# Mutating a minibinder against an Aeromonas Hpt domain

The target is an Hpt domain-containing protein from Aeromonas. Hpt domains typically relay phosphoryl groups in bacterial signalling.

Target sequence: MSIHNKIMDIASTRDVFTSHPLPLLNKAFVIETLGGDERLIKTLLSQYLISTPAYEQALRTAIECEDWEAIASAAHSLRNSLLYFGSRYLEEKIIDLECAALHVAMIRNSAQPIDERAGVYVSLFSGAIMKLISALNIEIEQWLALIKNGREIFQ

The site is mostly helical, combining the target's N-terminal segment with a later surface of hydrophobic and charged side chains. The 90-residue binder meets it mainly through helices 1 and 3.

Starting binder: PSRERVEELAEKVRALISVIREVKSGTDDPEHRARLQRFLNIQSEVLRRLEKILEEGDDSEETDRLYRILKFRLYAIAFNLLDLIEEIEQ

Co-folded model of the target and the binder:
């Protein structure tokens, strides 16, 4: 039956759920933004890796509590923490999440009928974004290691 | 949002409307048919709003947020439709 396949094709602007462009980290953008300053770049990457567990935990807690406003707030914070990495793909998805979570919150607060399971979709989308953030963090860890070992060229 | 992105989304909404109608035409359970009609009503409104964006050509931040909400509604309904089809087939 082609109906299931049609829906999967439509729903599978699946770039978040199945695959994503690699790399997520835009090294050229980071280098240009920080003027090729190796010490500043190391500091940015290190401080980000120290702070990101708290951002991830905030989002995870919001999902578990089904707190749509908190999901939007956590998404906003994550977006801000990622600005220096030039990951337009991930930034777009985080903006999508923030907008979706605020919309679900608005509908629930208005006591209007809402889409069946719209909140379930926001929760699943949030989880997919957390996987993308984990992938970015691996890229950042790898790059930081190269920089510390003197194996990276800055131009 | 770019005109191309809005047009692409509108085509997806039209495609989903067609699929919902097809599923509804093959379904006899009144409760399932009511849920499918609700999906149709939501997607019809989404399409109408997307066509309005195309007509006005506005690229403001407010229009961009509306575009993202409409995109979300498409994907949420598609997700719910897959669940409903599985339920119907049981």
């Amino acid at each position: 039956m082609s109906i299931h396949n049609k829906i999967m094709d439509i729903a599978s602007t699946r770039d978040v759920f199945t695959s994503h462009p690699l790399p997520l980290l835009n090294k050229a953008f980071v280098i240009e933004t920080l003027g090729g300053d190796e010490r500043l770049i190391k500091t940015l990457l290190s401080q980000y890796l120290i702070s990101t567990p708290a951002y991830e935990q905030a989002l995870r807690t919001a999902i578990e509590c089904e707190d749509w406003e908190a999901i939007a707030s956590a998404a906003h914070s994550l977006r801000n923490s990622l600005l220096y990495f030039g990951s337009r793909y991930l930034e777009e998805k985080i903006i999508d999440l923030e907008c979706a979570a605020l919309h679900v919150a608005m509908i629930r607060n208005s006591a209007q009928p809402i889409d069946e399971r719209a909140g379930v979709y926001v929760s699943l989308f949030s989880g997919a974004i957390m996987k993308l953030i984990s992938a970015l963090n691996i890229e950042i860890e790898q790059w930081l290691a190269l920089i510390k070992n003197g194996r990276e060229i800055f131009q | 949002p770019s005109r191309e992105r809005v047009e692409e989304l509108a085509e997806k909404v039209r495609a989903l409307i067609s699929v919902i109608r097809e599923v509804k035409s093959g379904t006899d359970d009144p409760e399932h048919r009511a849920r499918l009609q609700r999906f149709l009503n939501i997607q019809s409104e989404v399409l109408r709003r997307l066509e309005k964006i195309l007509e006005e050509g506005d690229d403001s931040e407010e229009t961009d947020r509306l575009y993202r909400i409409l995109k979300f509604r498409l994907y949420a309904i598609a997700f719910n439709l897959l669940d409903l089809i599985e339920e119907i087939e049981q």

All structures and binding effects here come from computational prediction, not laboratory testing. Each mutant is made from the running best binder, initially the starting design, and compared with it.

## The early turns of helix 3

Is Arg68Leu expected to be affinity-enhancing or affinity-reducing?

Prediction: Strongly reducing. Binder Arg68 forms salt bridges with target Glu92 and Asp96, hydrogen-bonds to the Glu92 backbone and lies against Ile95 and Cys99. The mutant cannot be placed reliably on the target, plausibly because leucine offers this acidic patch neither charge nor side-chain hydrogen bonds.

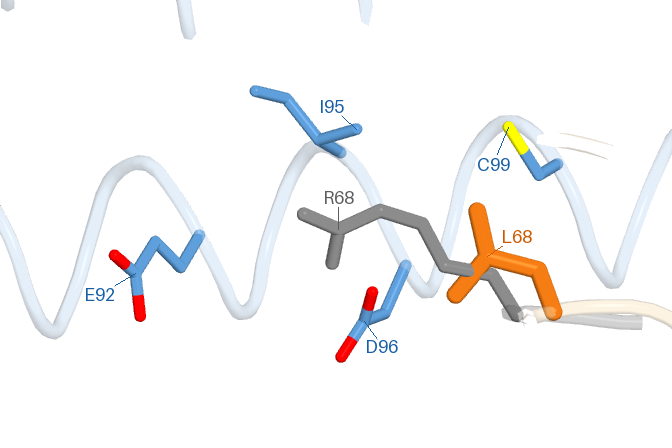
Arg68Leu near target Glu92, Ile95, Asp96 and Cys99, with the old side chain gray, the new one orange and target residues blue. Only one of the repeated predictions is pictured each time, with dashes for its possible hydrogen bonds; a bond that most other predictions lack is treated as absent in the text.

Does Ile42Val/Ile69Thr improve complementarity with the target?

Prediction: No, binding is about unchanged. Binder Thr69 meets target His103 as isoleucine does, and Val42, in helix 2, gains contact with target Ile114. A small polar residue seems acceptable at position 69, at least in this pairing.

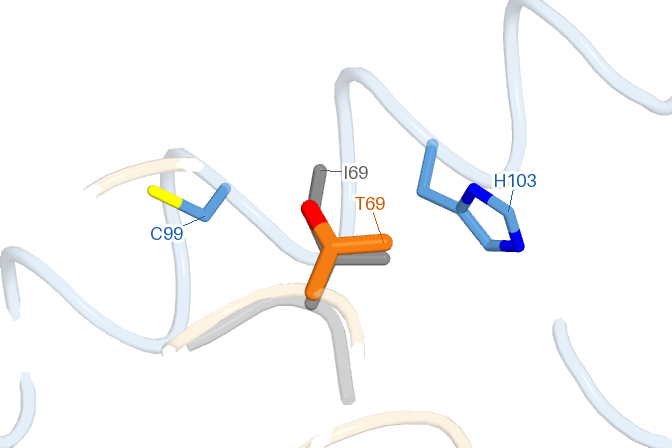
Ile69Thr beside target Cys99 and His103.

## Helix 3 and its flanking contacts

Relative to the running best, would Ala76Val/Asn80Glu be expected to raise or lower binding?

Prediction: Raise it, most likely, and this mutant becomes the running best. Binder Val76 reaches target Ala118, where alanine makes no stable contact. Glu80 keeps asparagine's contact with target Arg117 but also approaches the like-charged Asp115. Added hydrophobic contact may outweigh that repulsion, though neither mutation is tested alone.

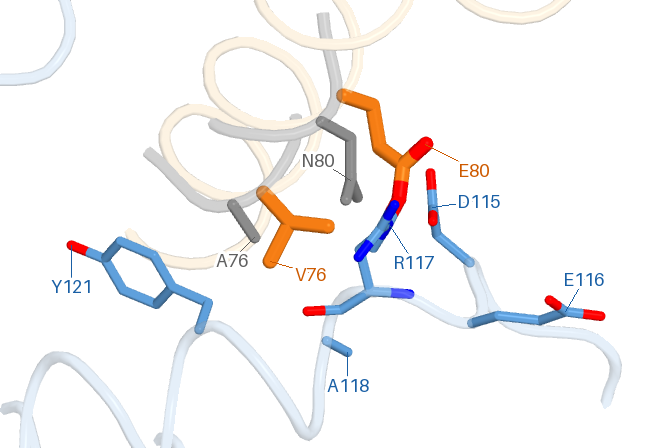
Ala76Val/Asn80Glu near target Asp115, Arg117, Ala118 and Tyr121.

Would you expect Ala78Leu to loosen the binder's hold?

Prediction: No, the hold is essentially unchanged. Binder Ala78 grazes target Ile7 and Ala11, while leucine rests against Ile10. Binder Ile85 gains target Ile3 as binder Leu82 loses target His4, so the added bulk seems merely to redistribute contacts.

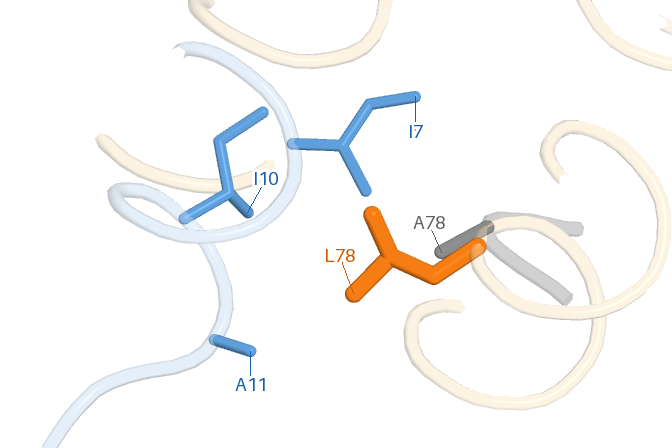
Ala78Leu beside target Ile7, Ile10 and Ala11.

Should Phe72Gln/Val76Arg enhance or reduce affinity?

Prediction: Reduce it sharply. Binder Phe72 sits among target Ala100, His103, Val104, Ala118, Tyr121 and Val122, with Val76 also touching Ala118. No dependable binding arrangement emerges for the mutant. Polar and charged groups probably suit this largely hydrophobic pocket poorly, but their separate effects are unknown.

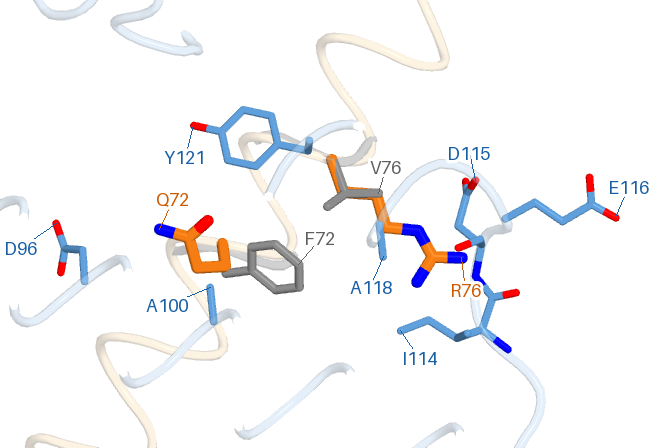
Phe72Gln/Val76Arg laid onto the earlier design's pose, near target Ala100, Ala118 and Tyr121.

Does Glu80Pro/Leu82Phe improve the fit at the interface?

Prediction: No, binding worsens. Binder Phe82 adds target Met8 to leucine's contacts with His4 and Ile7. Pro80 only skims target Pro113, Ile114 and Arg117, giving up glutamate's closer contact. Proline also lacks the backbone NH that a helix uses for hydrogen bonding, making it the likelier cause.

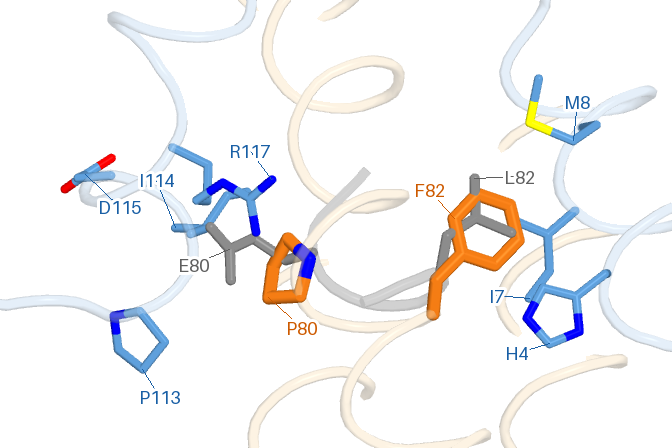
Glu80Pro/Leu82Phe with target His4, Ile7, Met8, Ile114 and Arg117.

Would Glu22Ile/Leu81Tyr raise or lower binding?

Prediction: Lower it, most likely. Binder Glu22, in helix 1, forms a salt bridge with target Lys6, whereas isoleucine finds no lasting partner. Tyr81 keeps leucine's contact with target Ile7. The lost charge pair, the bulkier ring or both could be responsible.

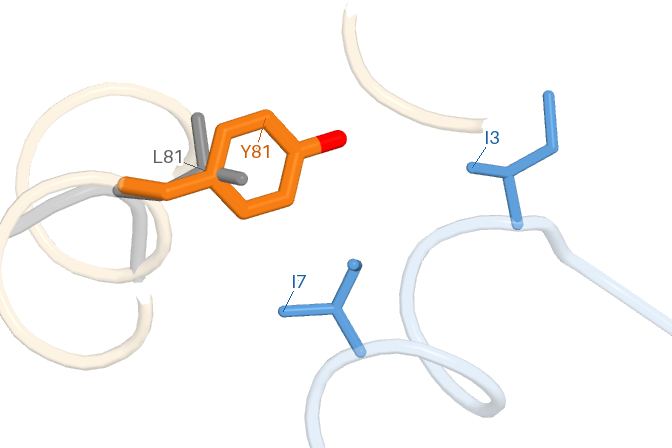
Leu81Tyr beside target Ile3 and Ile7.

Is Val76Glu/Glu80Ser likely to loosen the hold on the target?

Prediction: Yes, it loosens. Binder Glu76 still touches target Ala118, but sets a charge against a methyl group that cannot compensate for displaced water. Ser80 leaves target Asp115 and only brushes Glu116 and Arg117. Either change may contribute.

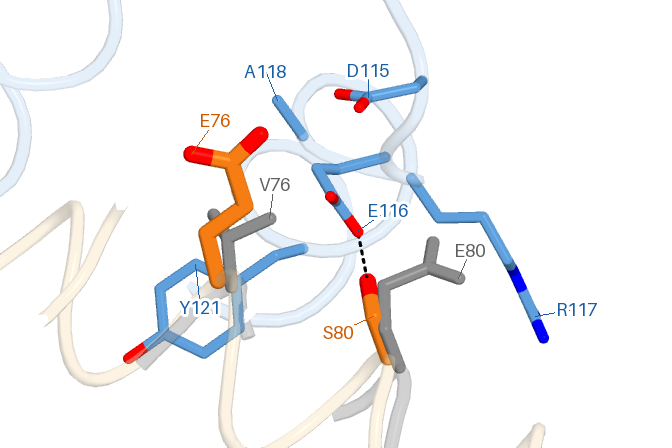
Val76Glu/Glu80Ser near target Asp115, Glu116, Arg117 and Ala118.

## Around target Ile10 and the central pocket

Is Lys12Glu expected to enhance or reduce affinity?

Prediction: Neither. Binder Lys12, in helix 1, lies against target Ile10 and hydrogen-bonds to target Ser12, while glutamate just grazes Ile10. Binder Val19 gains target Ile3. Tolerance of a charge reversal suggests that the lysine contributes little.

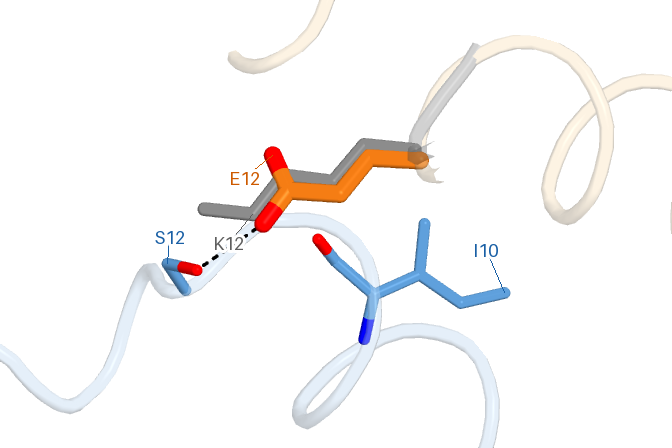
Lys12Glu beside target Ile10 and Ser12.

Does Ala78Pro make the binder a better match for the target?

Prediction: No, binding worsens greatly. Binder Pro78 actually makes fuller contact with target Ile7 and Ala11 than alanine does, so contacts do not explain the loss. Since the larger leucine is tolerated here, disruption of helix 3 is a likelier cause than crowding.

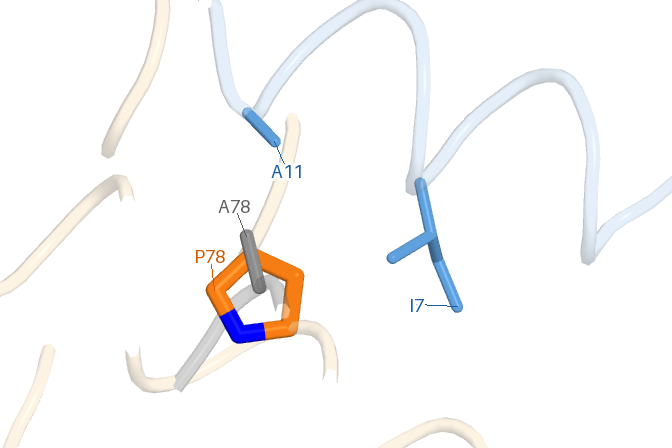
Ala78Pro beside target Ile7 and Ala11.

Against the running best, would Phe72Gln/Glu80Lys raise or lower binding?

Prediction: Lower it, by a wide margin. Binder Gln72 touches target Ala100, His103 and Tyr121 and hydrogen-bonds to the Ala100 backbone, but loses Val104, Ala118 and Val122. Lys80 turns the repulsion with target Asp115 into a salt bridge. Both mutants carrying Gln72 fare much worse, which implicates the missing ring without isolating it.

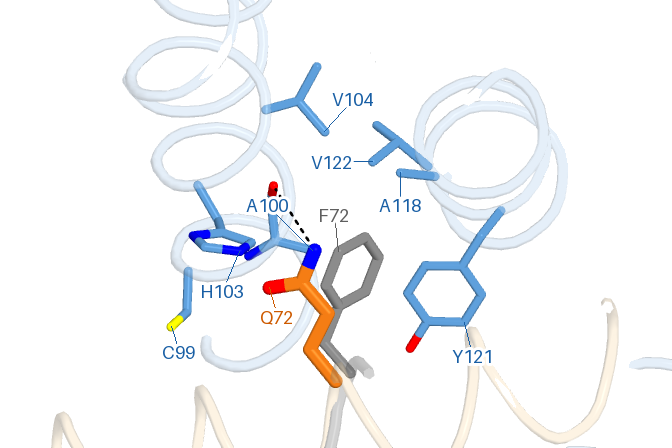
Phe72Gln among target Ala100, His103, Val104, Ala118, Tyr121 and Val122.

Would you expect Ala78Gln to weaken the binder's grip?

Prediction: No, the grip stays about the same. Binder Gln78 presses more closely than alanine against target Ile7 and Ala11, and hydrogen-bonds to Thr13 and the Ile7 backbone. These bonds may only repay the cost of taking the amide out of water.

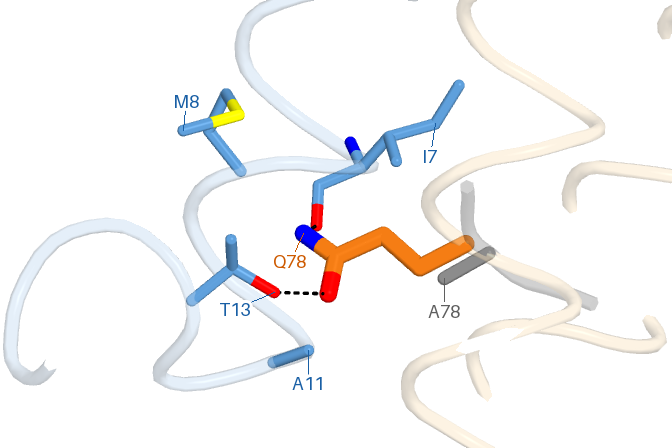
Ala78Gln with target Ile7, Met8, Ala11 and Thr13.

Is Lys12Arg/Ile85Ala expected to be affinity-enhancing or affinity-reducing?

Prediction: Neither. Binder Arg12 trades lysine's contacts for hydrogen bonds to the backbone of target Ile10 and Ala11. Binder Ile85 only skims target Ile3 and Ile7, and alanine still skims Ile3. Both positions appear peripheral.

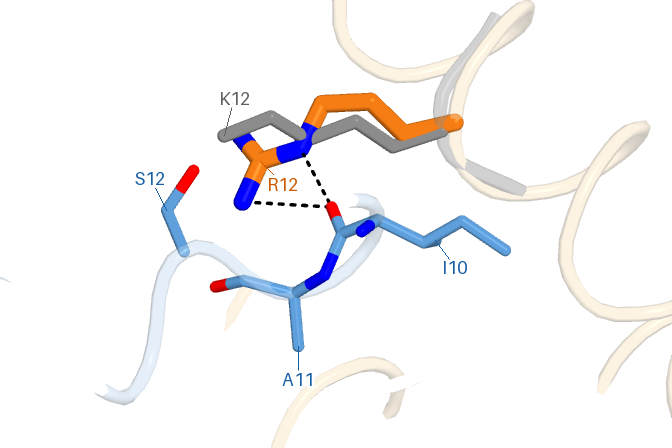
Lys12Arg near target Ile10, Ala11 and Ser12.

## Helix 3 across the target's hydrophobic surface

Does Tyr75Phe/Ile77Val improve complementarity at the interface?

Prediction: Yes, binding improves, and this mutant becomes the running best. Binder Tyr75 touches target Ala11 and Tyr121, whereas phenylalanine meets Thr13, Phe17 and Tyr121. Val77 lightly touches target Ile114, with which Ile77 has no stable contact.

Elsewhere, binder Glu80 escapes its repulsion with target Asp115, and binder Ile42 and Arg65 gain target Ile114 and Cys99, respectively. Binder Val76 loses target Ala118, and binder Phe79 loses target Arg117. Removing the hydroxyl may let the ring settle into nonpolar surroundings, but the credit belongs to the pair.

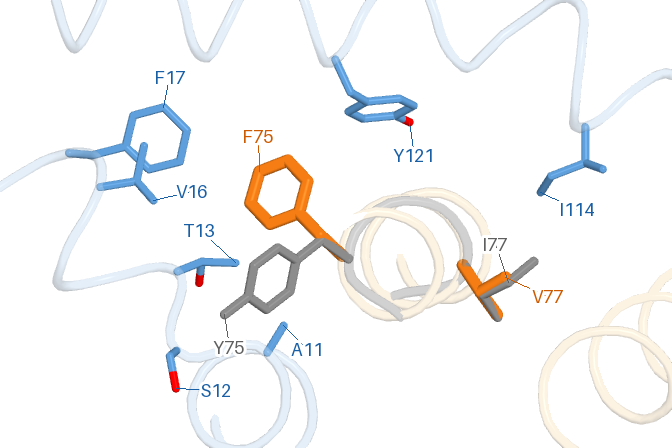
Tyr75Phe/Ile77Val with target Ala11, Thr13, Phe17, Ile114 and Tyr121.

Relative to the running best, would Leu82Ile raise or lower binding?

Prediction: Neither; binding would likely stay the same. At binder position 82, both isomers contact target His4, Ile7 and Met8, suggesting that this patch is indifferent to where the side chain branches.

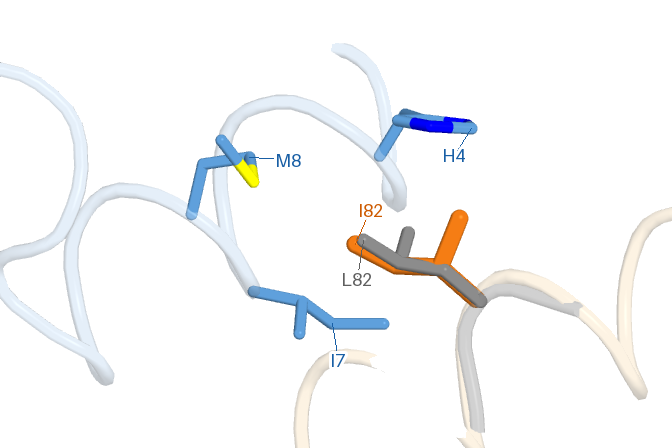
Leu82Ile beside target His4, Ile7 and Met8.

Would you expect Ile69His/Leu81Lys to loosen the hold?

Prediction: Yes, severely. Binder Ile69 rests against target His103 and binder Leu81 against target Ile7, but the mutant's placement is too uncertain to assign contacts. Threonine is tolerated at 69, so a charge beside Ile7 is a reasonable suspect, although histidine's bulk could also matter.

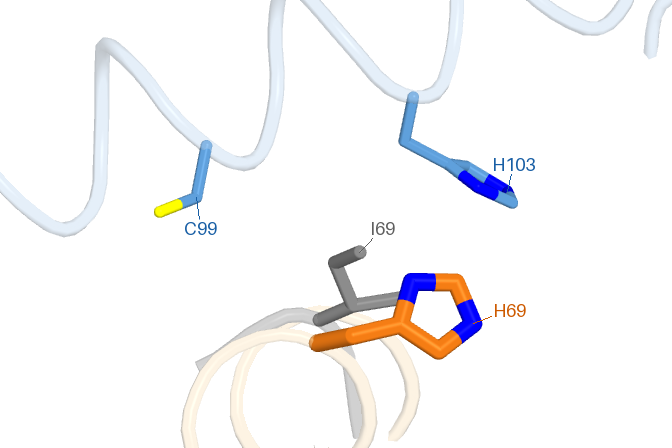
Ile69His near target Cys99 and His103.

Should Phe79Met enhance or reduce affinity?

Prediction: Enhance it, making this mutant the running best. Binder Phe79 touches target Thr13, Phe17 and Tyr121, and methionine keeps only Tyr121. However, binder Phe72 and Phe75 now reach target Phe125, and binder Leu74 gains target Ile10. The slimmer, flexible side chain may allow its neighbours to seat more deeply.

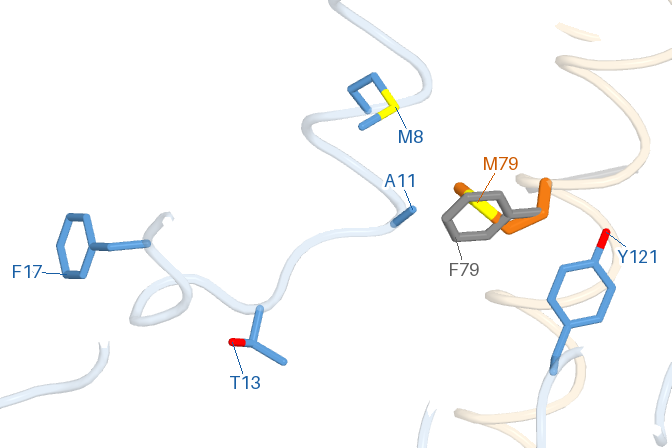
Phe79Met with target Met8, Ala11, Thr13, Phe17 and Tyr121.

## The whole interface

The overall best carries Tyr75Phe/Ala76Val/Ile77Val/Phe79Met/Asn80Glu. It is predicted to bind far better than the starting design, with a confidently modelled interface.

Final binder: PSRERVEELAEKVRALISVIREVKSGTDDPEHRARLQRFLNIQSEVLRRLEKILEEGDDSEETDRLYRILKFRLFVVAMELLDLIEEIEQ

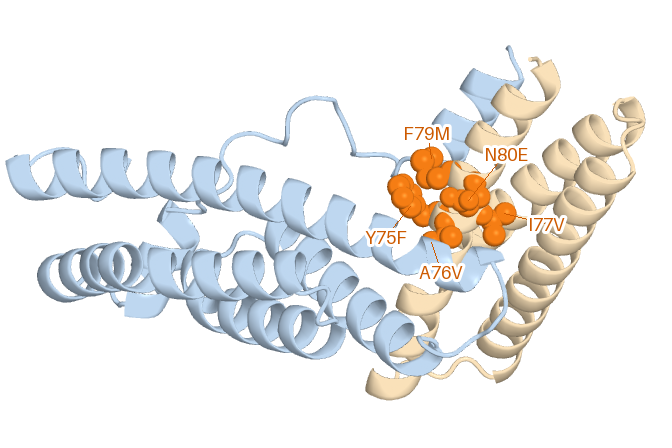
The final complex, with the target pale blue, the binder pale orange and side chains that differ from the start as orange spheres.

## What the target wants from a binder

The predictions favor a hydrophobic face on an unbroken helix 3. Binder Phe72 fills the pocket around target Ala100, Val104, Tyr121 and Val122, and Phe75 joins it against target Tyr121 and Phe125. Valines at binder positions 76 and 77 meet target Ile114, and methionine is preferred to phenylalanine at 79. Binder Leu81 and leucine or isoleucine at 82 cover target Ile7, alongside Leu16 and Val19 from helix 1.

Complementary charges border this face. Binder Arg68 pairs with target Glu92 and Asp96, and has the clearest support from a single mutation. Binder Lys71 also pairs with Asp96. In the final model, binder Glu80 and Asp83 form salt bridges with target Arg117, and Glu80 hydrogen-bonds to target Tyr121.

Binder positions 12 and 85 appear permissive, and 78 accepts alanine, leucine or glutamine. The predictions argue against proline within helix 3 and against leucine in place of Arg68. More tentatively, since these mutations come in pairs, they disfavor glutamine at 72, charges at 76 or 81, and loss of Glu22. Extra contacts alone do not reliably improve predicted binding.